Scientist: The surface our minibinder covers on bacterial ApaG is a stretch of beta strands and their adjoining loops.

The target is: MKQSDVTTEGIRVRVSSYYLPKLSDPRLRRFLFAYHVVISNEGESPARLVERHWIITDGFGRRKEVVGPGVVGQTPRLEPGEHFKYTSSCPLPTEIGVMAGTYRMVRDDGREFLAQVGPFTLARPDALH

The starting binder is: DVSDRIAQKDNVSPEVQQELQEILTRMVELYDEGVDQDSEEFLPLKNRYREVLREHLGGRKIV

Predicted complex (target, then binder):
């Protein structure tokens, strides 16, 4: 639930989420989560991550989408056997939510595909109980 | 729903984005090591994270 692990055309995307209590304020309905991503090229050809697309659903079922270039200011190119790790954050107005999305990947010949990020839960401890 | 889609075209330097990422990574490491989320080890990290957001992003978070 708080993790996802999906492979698309040789690109494996693993995500784990964490609640950040010191950067949250429940009285103001401000809940901040970290998510840690490991992107691995388990295929046989290189690929470059050029764009991220997040679909974020809060505890009221409200949907928000975020599209942006690269990740953390970078457009990493992964050769076979390489990985790239990063950590970022997601604010929610609720104690629980779901993230899912894609990374747009480009092969050396210019062909593109969408590496899937399977749904994972953002949750304050005990929100799922 | 076009109104719920946000384009993040950040002009923030890669160095600032890397610092934010490093602070968050350190927090995650502490959580994975079993450090209590209420411990004072998180205070400098929290303060620095908020300071960077205020100085370079007007308090806005990057997703």
């Amino acid at each position: 639930m708080k993790q996802s692990d999906v492979t698309t055309e040789g690109i494996r995307v693993r995500v784990s989420s964490y609640y950040l209590p010191k950067l949250s304020d429940p009285r103001l309905r401000r809940f901040l989560f970290a998510y840690h991503v490991v992107i691995s090229n388990e295929g046989e050809s290189p690929a470059r991550l050029v764009e991220r697309h997040w679909i974020i659903t809060d505890g009221f079922g409200r949907r928000k989408e975020v599209v942006g270039p690269g990740v953390v200011g970078q457009t990493p190119r992964l050769e076979p056997g390489e990985h790239f790790k990063y950590t970022s954050s997601c604010p929610l107005p609720t104690e629980i939510g779901v993230m899912a999305g894609t990374y747009r990947m480009v092969r050396d010949d210019g062909r593109e595909f969408l590496a899937q990020v399977g749904p994972f839960t953002l949750a304050r401890p005990d929100a799922l109980h | 729903d076009v109104s719920d889609r946000i384009a993040q075209k950040d002009n923030v330097s890669p160095e600032v984005q890397q610092e934010l990422q490093e602070i968050l990574t350190r927090m995650v490491e502490l959580y994975d090591e079993g450090v209590d989320q209420d411990s004072e080890e998180f205070l400098p990290l929290k303060n620095r994270y908020r300071e960077v957001l205020r100085e370079h992003l007007g308090g806005r978070k990057i997703v």

Colleague: All structures and binding outcomes here are computed, with no experimental support. Each round compares a binder variant with the incumbent, the best design so far.

Scientist: What does D4W do, in the binder's opening loop?

Colleague: Predicted binding is about the same. A backbone hydrogen bond with target E65 gives way to packing against target K64, apparently an even trade. D4 stays.

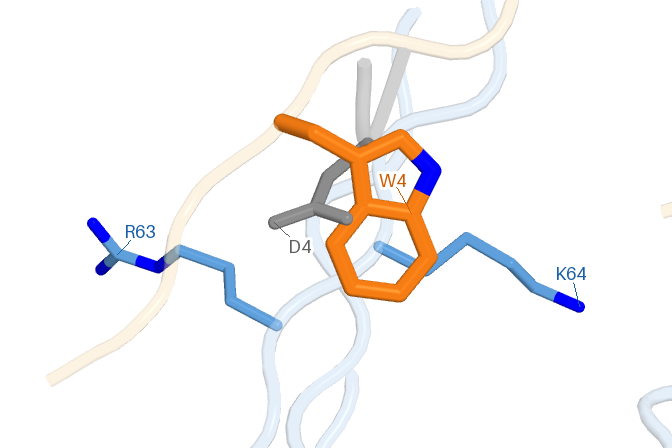
D4W near target R63 and K64, with the old side chain gray, the new one orange and target residues blue. The close-ups each come from a single predicted structure, whose polar contacts are dashed; the text goes by what most predictions agree on, which may be fewer bonds.

Scientist: And R5K, next door?

Colleague: The calculation has no real preference, so R5 remains. Lysine still touches target E65, but lacks arginine's salt bridge to it and the contact with target V67. Binder Y31 also loses target L20.

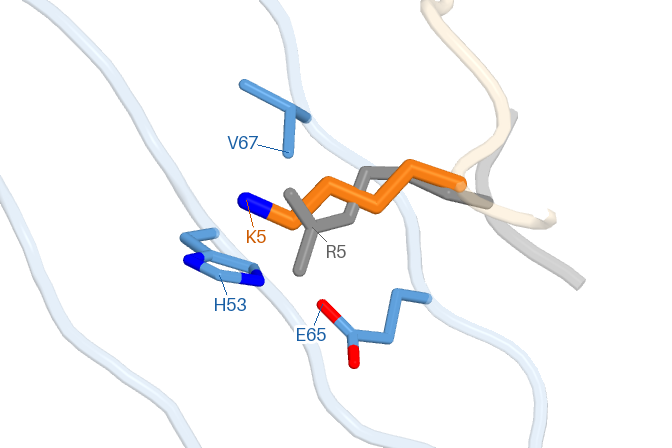
R5K with target H53, E65 and V67.

Scientist: How about I62T, in the tail?

Colleague: It is predicted to bind worse. I62 makes a backbone hydrogen bond to target S88, whereas threonine only grazes target P91. Binder V63 loses target R52 and V66, suggesting a displaced tail, despite a new salt bridge from binder D10 to R52.

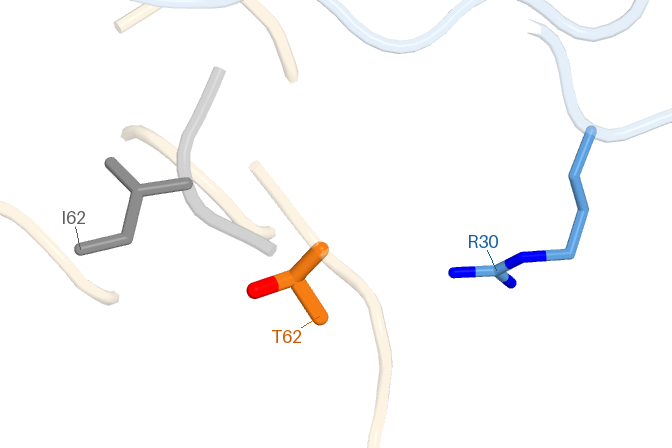
I62T near target R30, with the old binder overlaid on the new pose.

Scientist: Back in the opening loop, Q8M?

Colleague: A computed tie, and Q8 is kept. Methionine gives up the hydrogen bond to target R52, but preserves packing against target V66 and backbone pairing with V67.

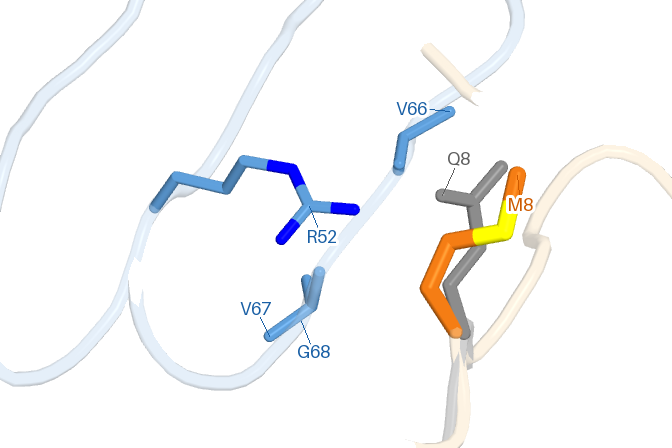
Q8M with target R52, V66, V67 and G68.

Scientist: What about D32W+R50A, one swap in each helix?

Colleague: The calculation disfavors the pair. In the incumbent, D32 hydrogen-bonds to target Y18, while R50 bonds to the backbone of target K22 and rests against L23. The variant cannot be placed reliably, and neither swap can be blamed alone.

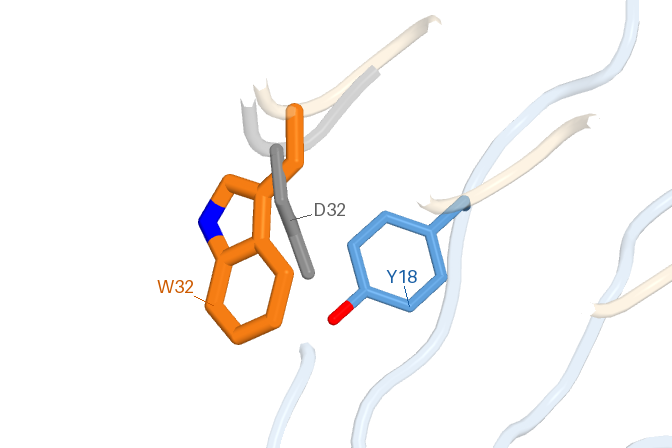
D32W beside target Y18.

Scientist: And Q21R, in the first helix?

Colleague: That variant is predicted to bind far worse. Glutamine lies against target V72 and Y86 and hydrogen-bonds to the backbone of T87. A longer, charged side chain may not fit there, though no dependable pose is available to show it.

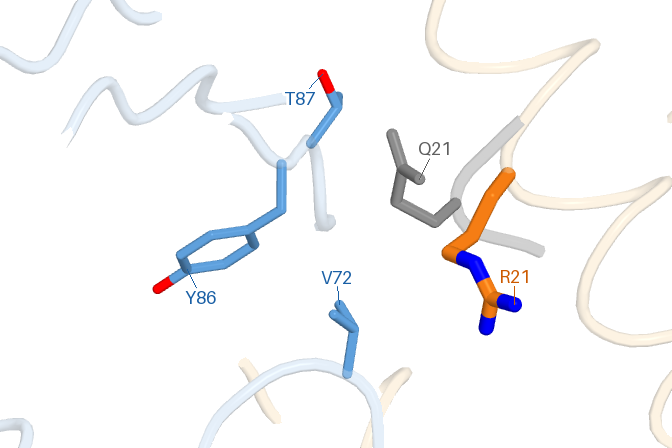
Q21R with target V72, Y86 and T87.

Scientist: Further along that helix, V28Y?

Colleague: It is disfavored by the calculation. Valine sits against target Y18, where a bulky ring might be crowded, but the variant's placement is uncertain. The starting design remains the incumbent.

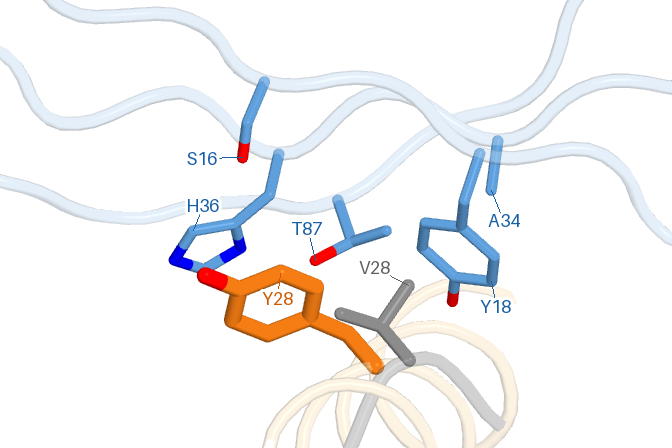
V28Y among target S16, Y18, A34, H36 and T87.

Scientist: What happens with K61V, in the tail?

Colleague: It is predicted to bind better and becomes the incumbent. Valine keeps lysine's contacts with target L32 and P91 and adds S89. A compact, uncharged side chain plausibly suits this largely nonpolar patch.

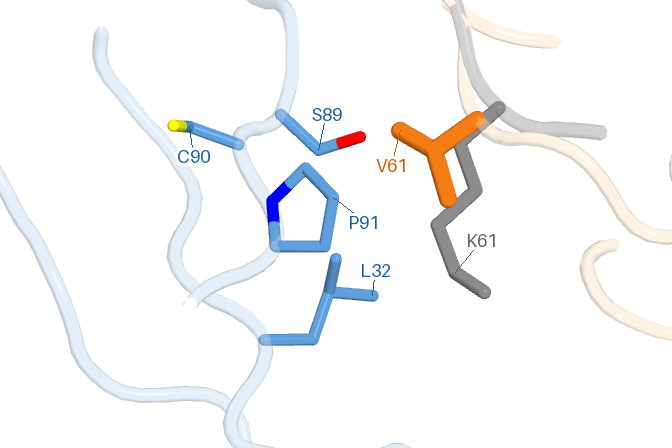
K61V with target L32, S89, C90 and P91.

Scientist: And D1E, at the amino terminus?

Colleague: The prediction hardly moves, so D1 stays. Aspartate has no steady partner, and the longer glutamate reaches target R62 without evident benefit.

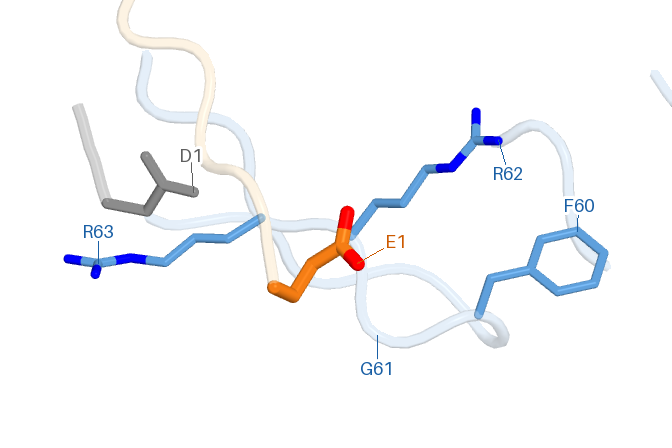
D1E near target F60 to R63, with the old binder overlaid on the new pose.

Scientist: How does T25Y+Y49L fare, across the two helices?

Colleague: The calculation strongly disfavors it, and finds no trustworthy pose. Binder T25 normally hydrogen-bonds to target T87, while binder Y49 bonds to target S89 and leans on L23. Added bulk at 25, the missing ring and hydroxyl at 49, or both could be responsible.

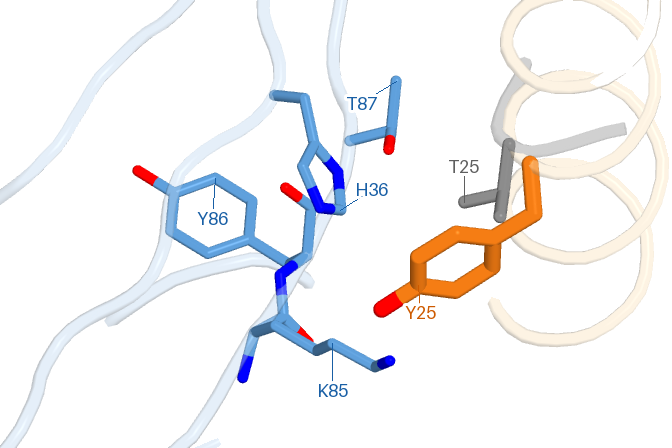
T25Y with target H36, K85, Y86 and T87.

Scientist: What does Q21R do now that V61 is in place?

Colleague: Again it is predicted to bind far worse. This time arginine is seen against target V72 and Y86, but without glutamine's bond to the T87 backbone. Binder Q18 also loses its hydrogen bond to target Q74. Packing alone seems insufficient here.

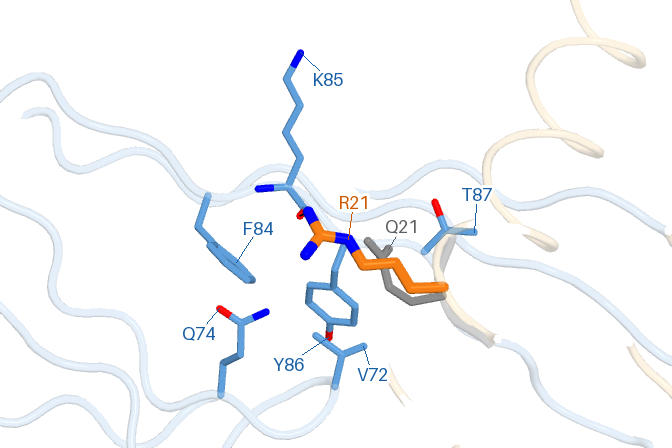
Q21R with target V72, Q74, Y86 and T87.

Scientist: And V28I+Y49Q, in the helices?

Colleague: Heavily disfavored by the calculation, with no reliable placement. The swaps alter the valine against target Y18 and the tyrosine against target L23 and S89. Both rounds that replace Y49 fare very poorly, which hints that it matters, but neither isolates it.

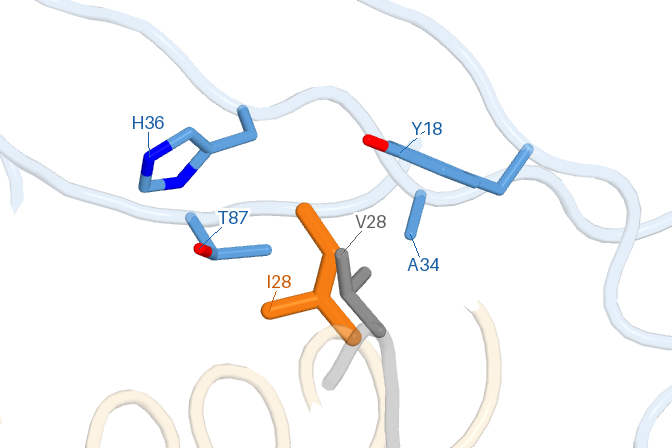
V28I near target Y18, A34, H36 and T87, with the variant overlaid on the earlier design's pose.

Scientist: What about F42D, in the second helix?

Colleague: Predicted binding is essentially unchanged, and F42 stays. Phenylalanine has no steady target contact, while aspartate forms a salt bridge with target K22. Binder Q37 and S39 gain backbone hydrogen bonds to that lysine, but binder D38 loses its salt bridge, so the changes may cancel.

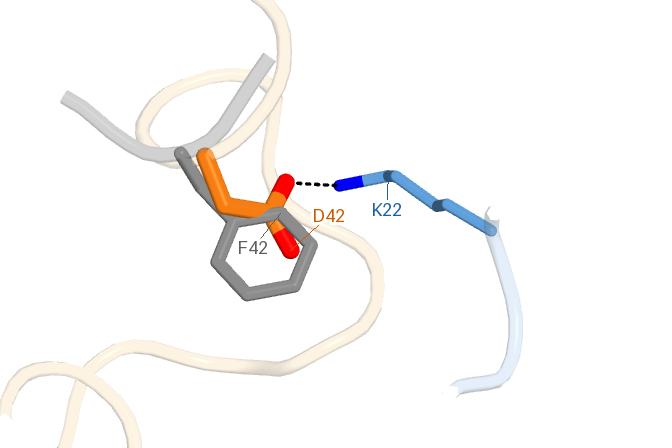
F42D beside target K22.

Scientist: And D1K+L24T, at the terminus and in the first helix?

Colleague: Together they are predicted to bind worse. Position 1 has no steady partner either way. Leucine spans target T87, S88 and S89, whereas threonine reaches only T87, and binder Q18 loses its bond to target Q74. Reduced packing is a likely cause, though L24T is not tested alone.

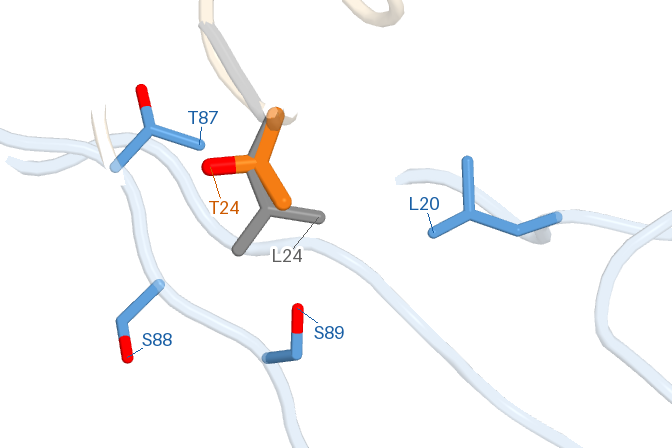
L24T with target L20, T87, S88 and S89.

Scientist: Returning to the opening loop, Q8L?

Colleague: It comes out level in the calculation, leaving Q8 in place. Leucine retains backbone pairing with target V67 but loses the R52 bond and V66 packing. Taken with Q8M, this suggests the side chain contributes little.

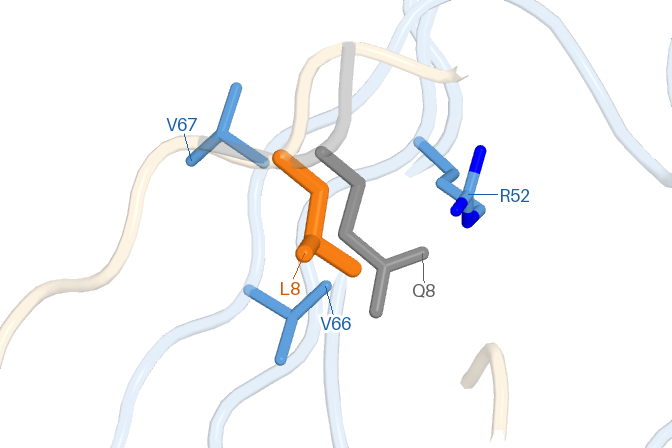
Q8L with target R52, V66 and V67.

Scientist: And its neighbor, K9S?

Colleague: This one is predicted to bind far better and takes over as incumbent. Lysine has no steady partner, but serine hydrogen-bonds to target R52. The loop also rearranges: binder V2 settles against target P91, L92 and P93, while binder R5 leaves target E65 and binder I6 gives up backbone pairing with target E65 and V67. Removing a positive charge near R52 may help, as may the new packing.

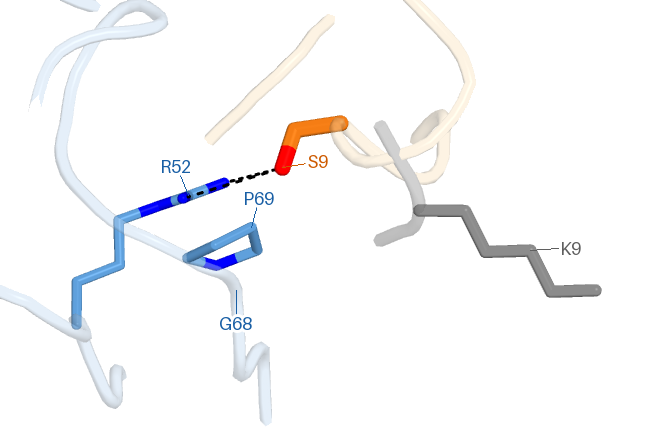
K9S near target R52, G68 and P69, with the old binder overlaid on the new pose.

Scientist: What does I6F+K46E do, in that loop and the second helix?

Colleague: It makes little predicted difference and is not carried forward. Phenylalanine adds target I56 to isoleucine's contacts with K64, V66 and P91. Glutamate, like lysine, lies against target K22 and L23. In the tail, V61 picks up target S89 while V63 loses target V66.

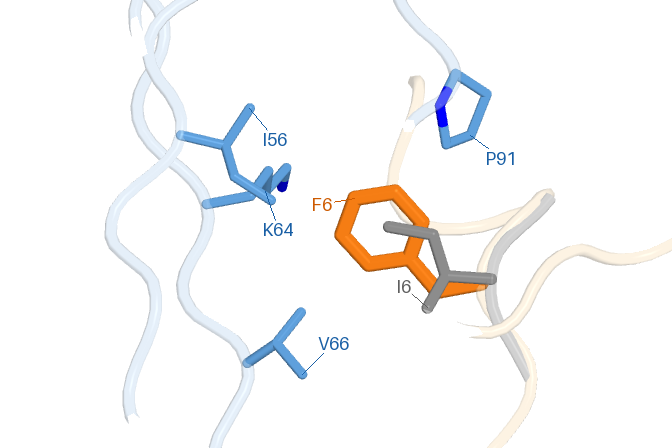
I6F with target I56, K64, V66 and P91.

Scientist: And Y31I+K46R, one in each helix?

Colleague: The calculation favors the pair, making it the incumbent. Position 31 touches target Y18 before and after, and position 46 keeps target K22 and L23. Elsewhere, binder Q37 gains a hydrogen bond to the backbone of target Y19, binder I62 gains a backbone bond to target S89, and binder V63 loses target Y35. A subtle repositioning may explain the gain, but neither swap can be credited alone.

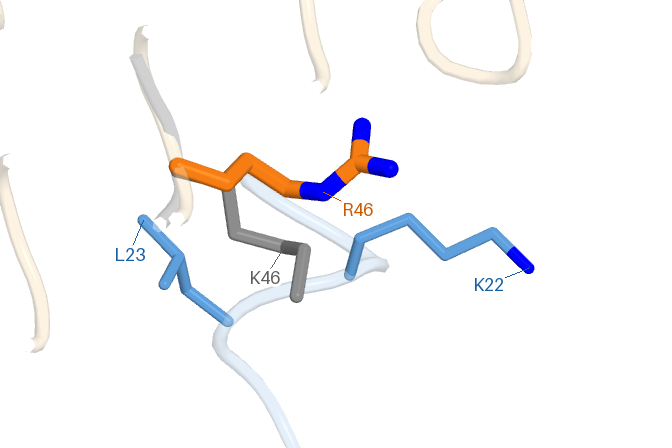
K46R beside target K22 and L23.

Scientist: Which design ranks highest overall?

Colleague: The one carrying K9S+Y31I+K46R+K61V. It is predicted to bind far better than the start, with a confidently modelled interface.

Its sequence is: DVSDRIAQSDNVSPEVQQELQEILTRMVELIDEGVDQDSEEFLPLRNRYREVLREHLGGRVIV

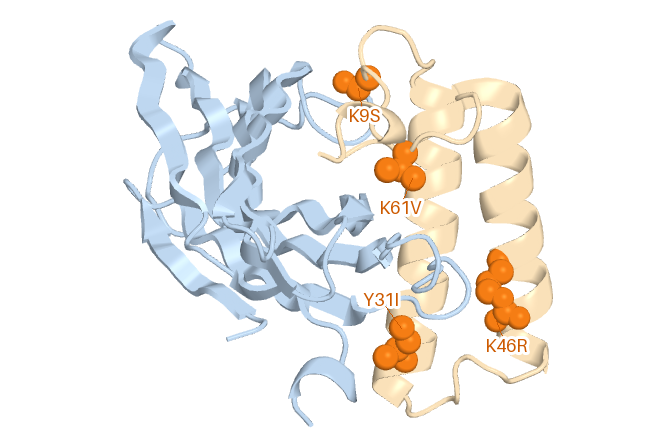
The whole final complex, with the target pale blue, the binder pale orange and side chains that differ from the start as orange spheres.

Scientist: So what does this target want from a binder?

Colleague: The predictions favor a small polar residue at binder position 9, serine facing target R52, and a compact nonpolar one at 61, valine against target L32 and P91. Along the first helix, they favor glutamine at 21 to bond with the backbone of target T87, and valine over tyrosine at 28, beside target Y18. In the tail, they prefer isoleucine to threonine at 62.

With less certainty, because the swaps come in pairs, they favor binder I31 together with R46, and keeping L24 for packing and T25, D32, Y49 and R50 for hydrogen bonds. Binder positions 4, 5, 8 and 42 tolerate the swaps tried, as position 1 does glutamate. The clearest thing to avoid is arginine at 21, and the calculations also warn against extra bulk on the first helix's contact face and against removing the tyrosine at 49.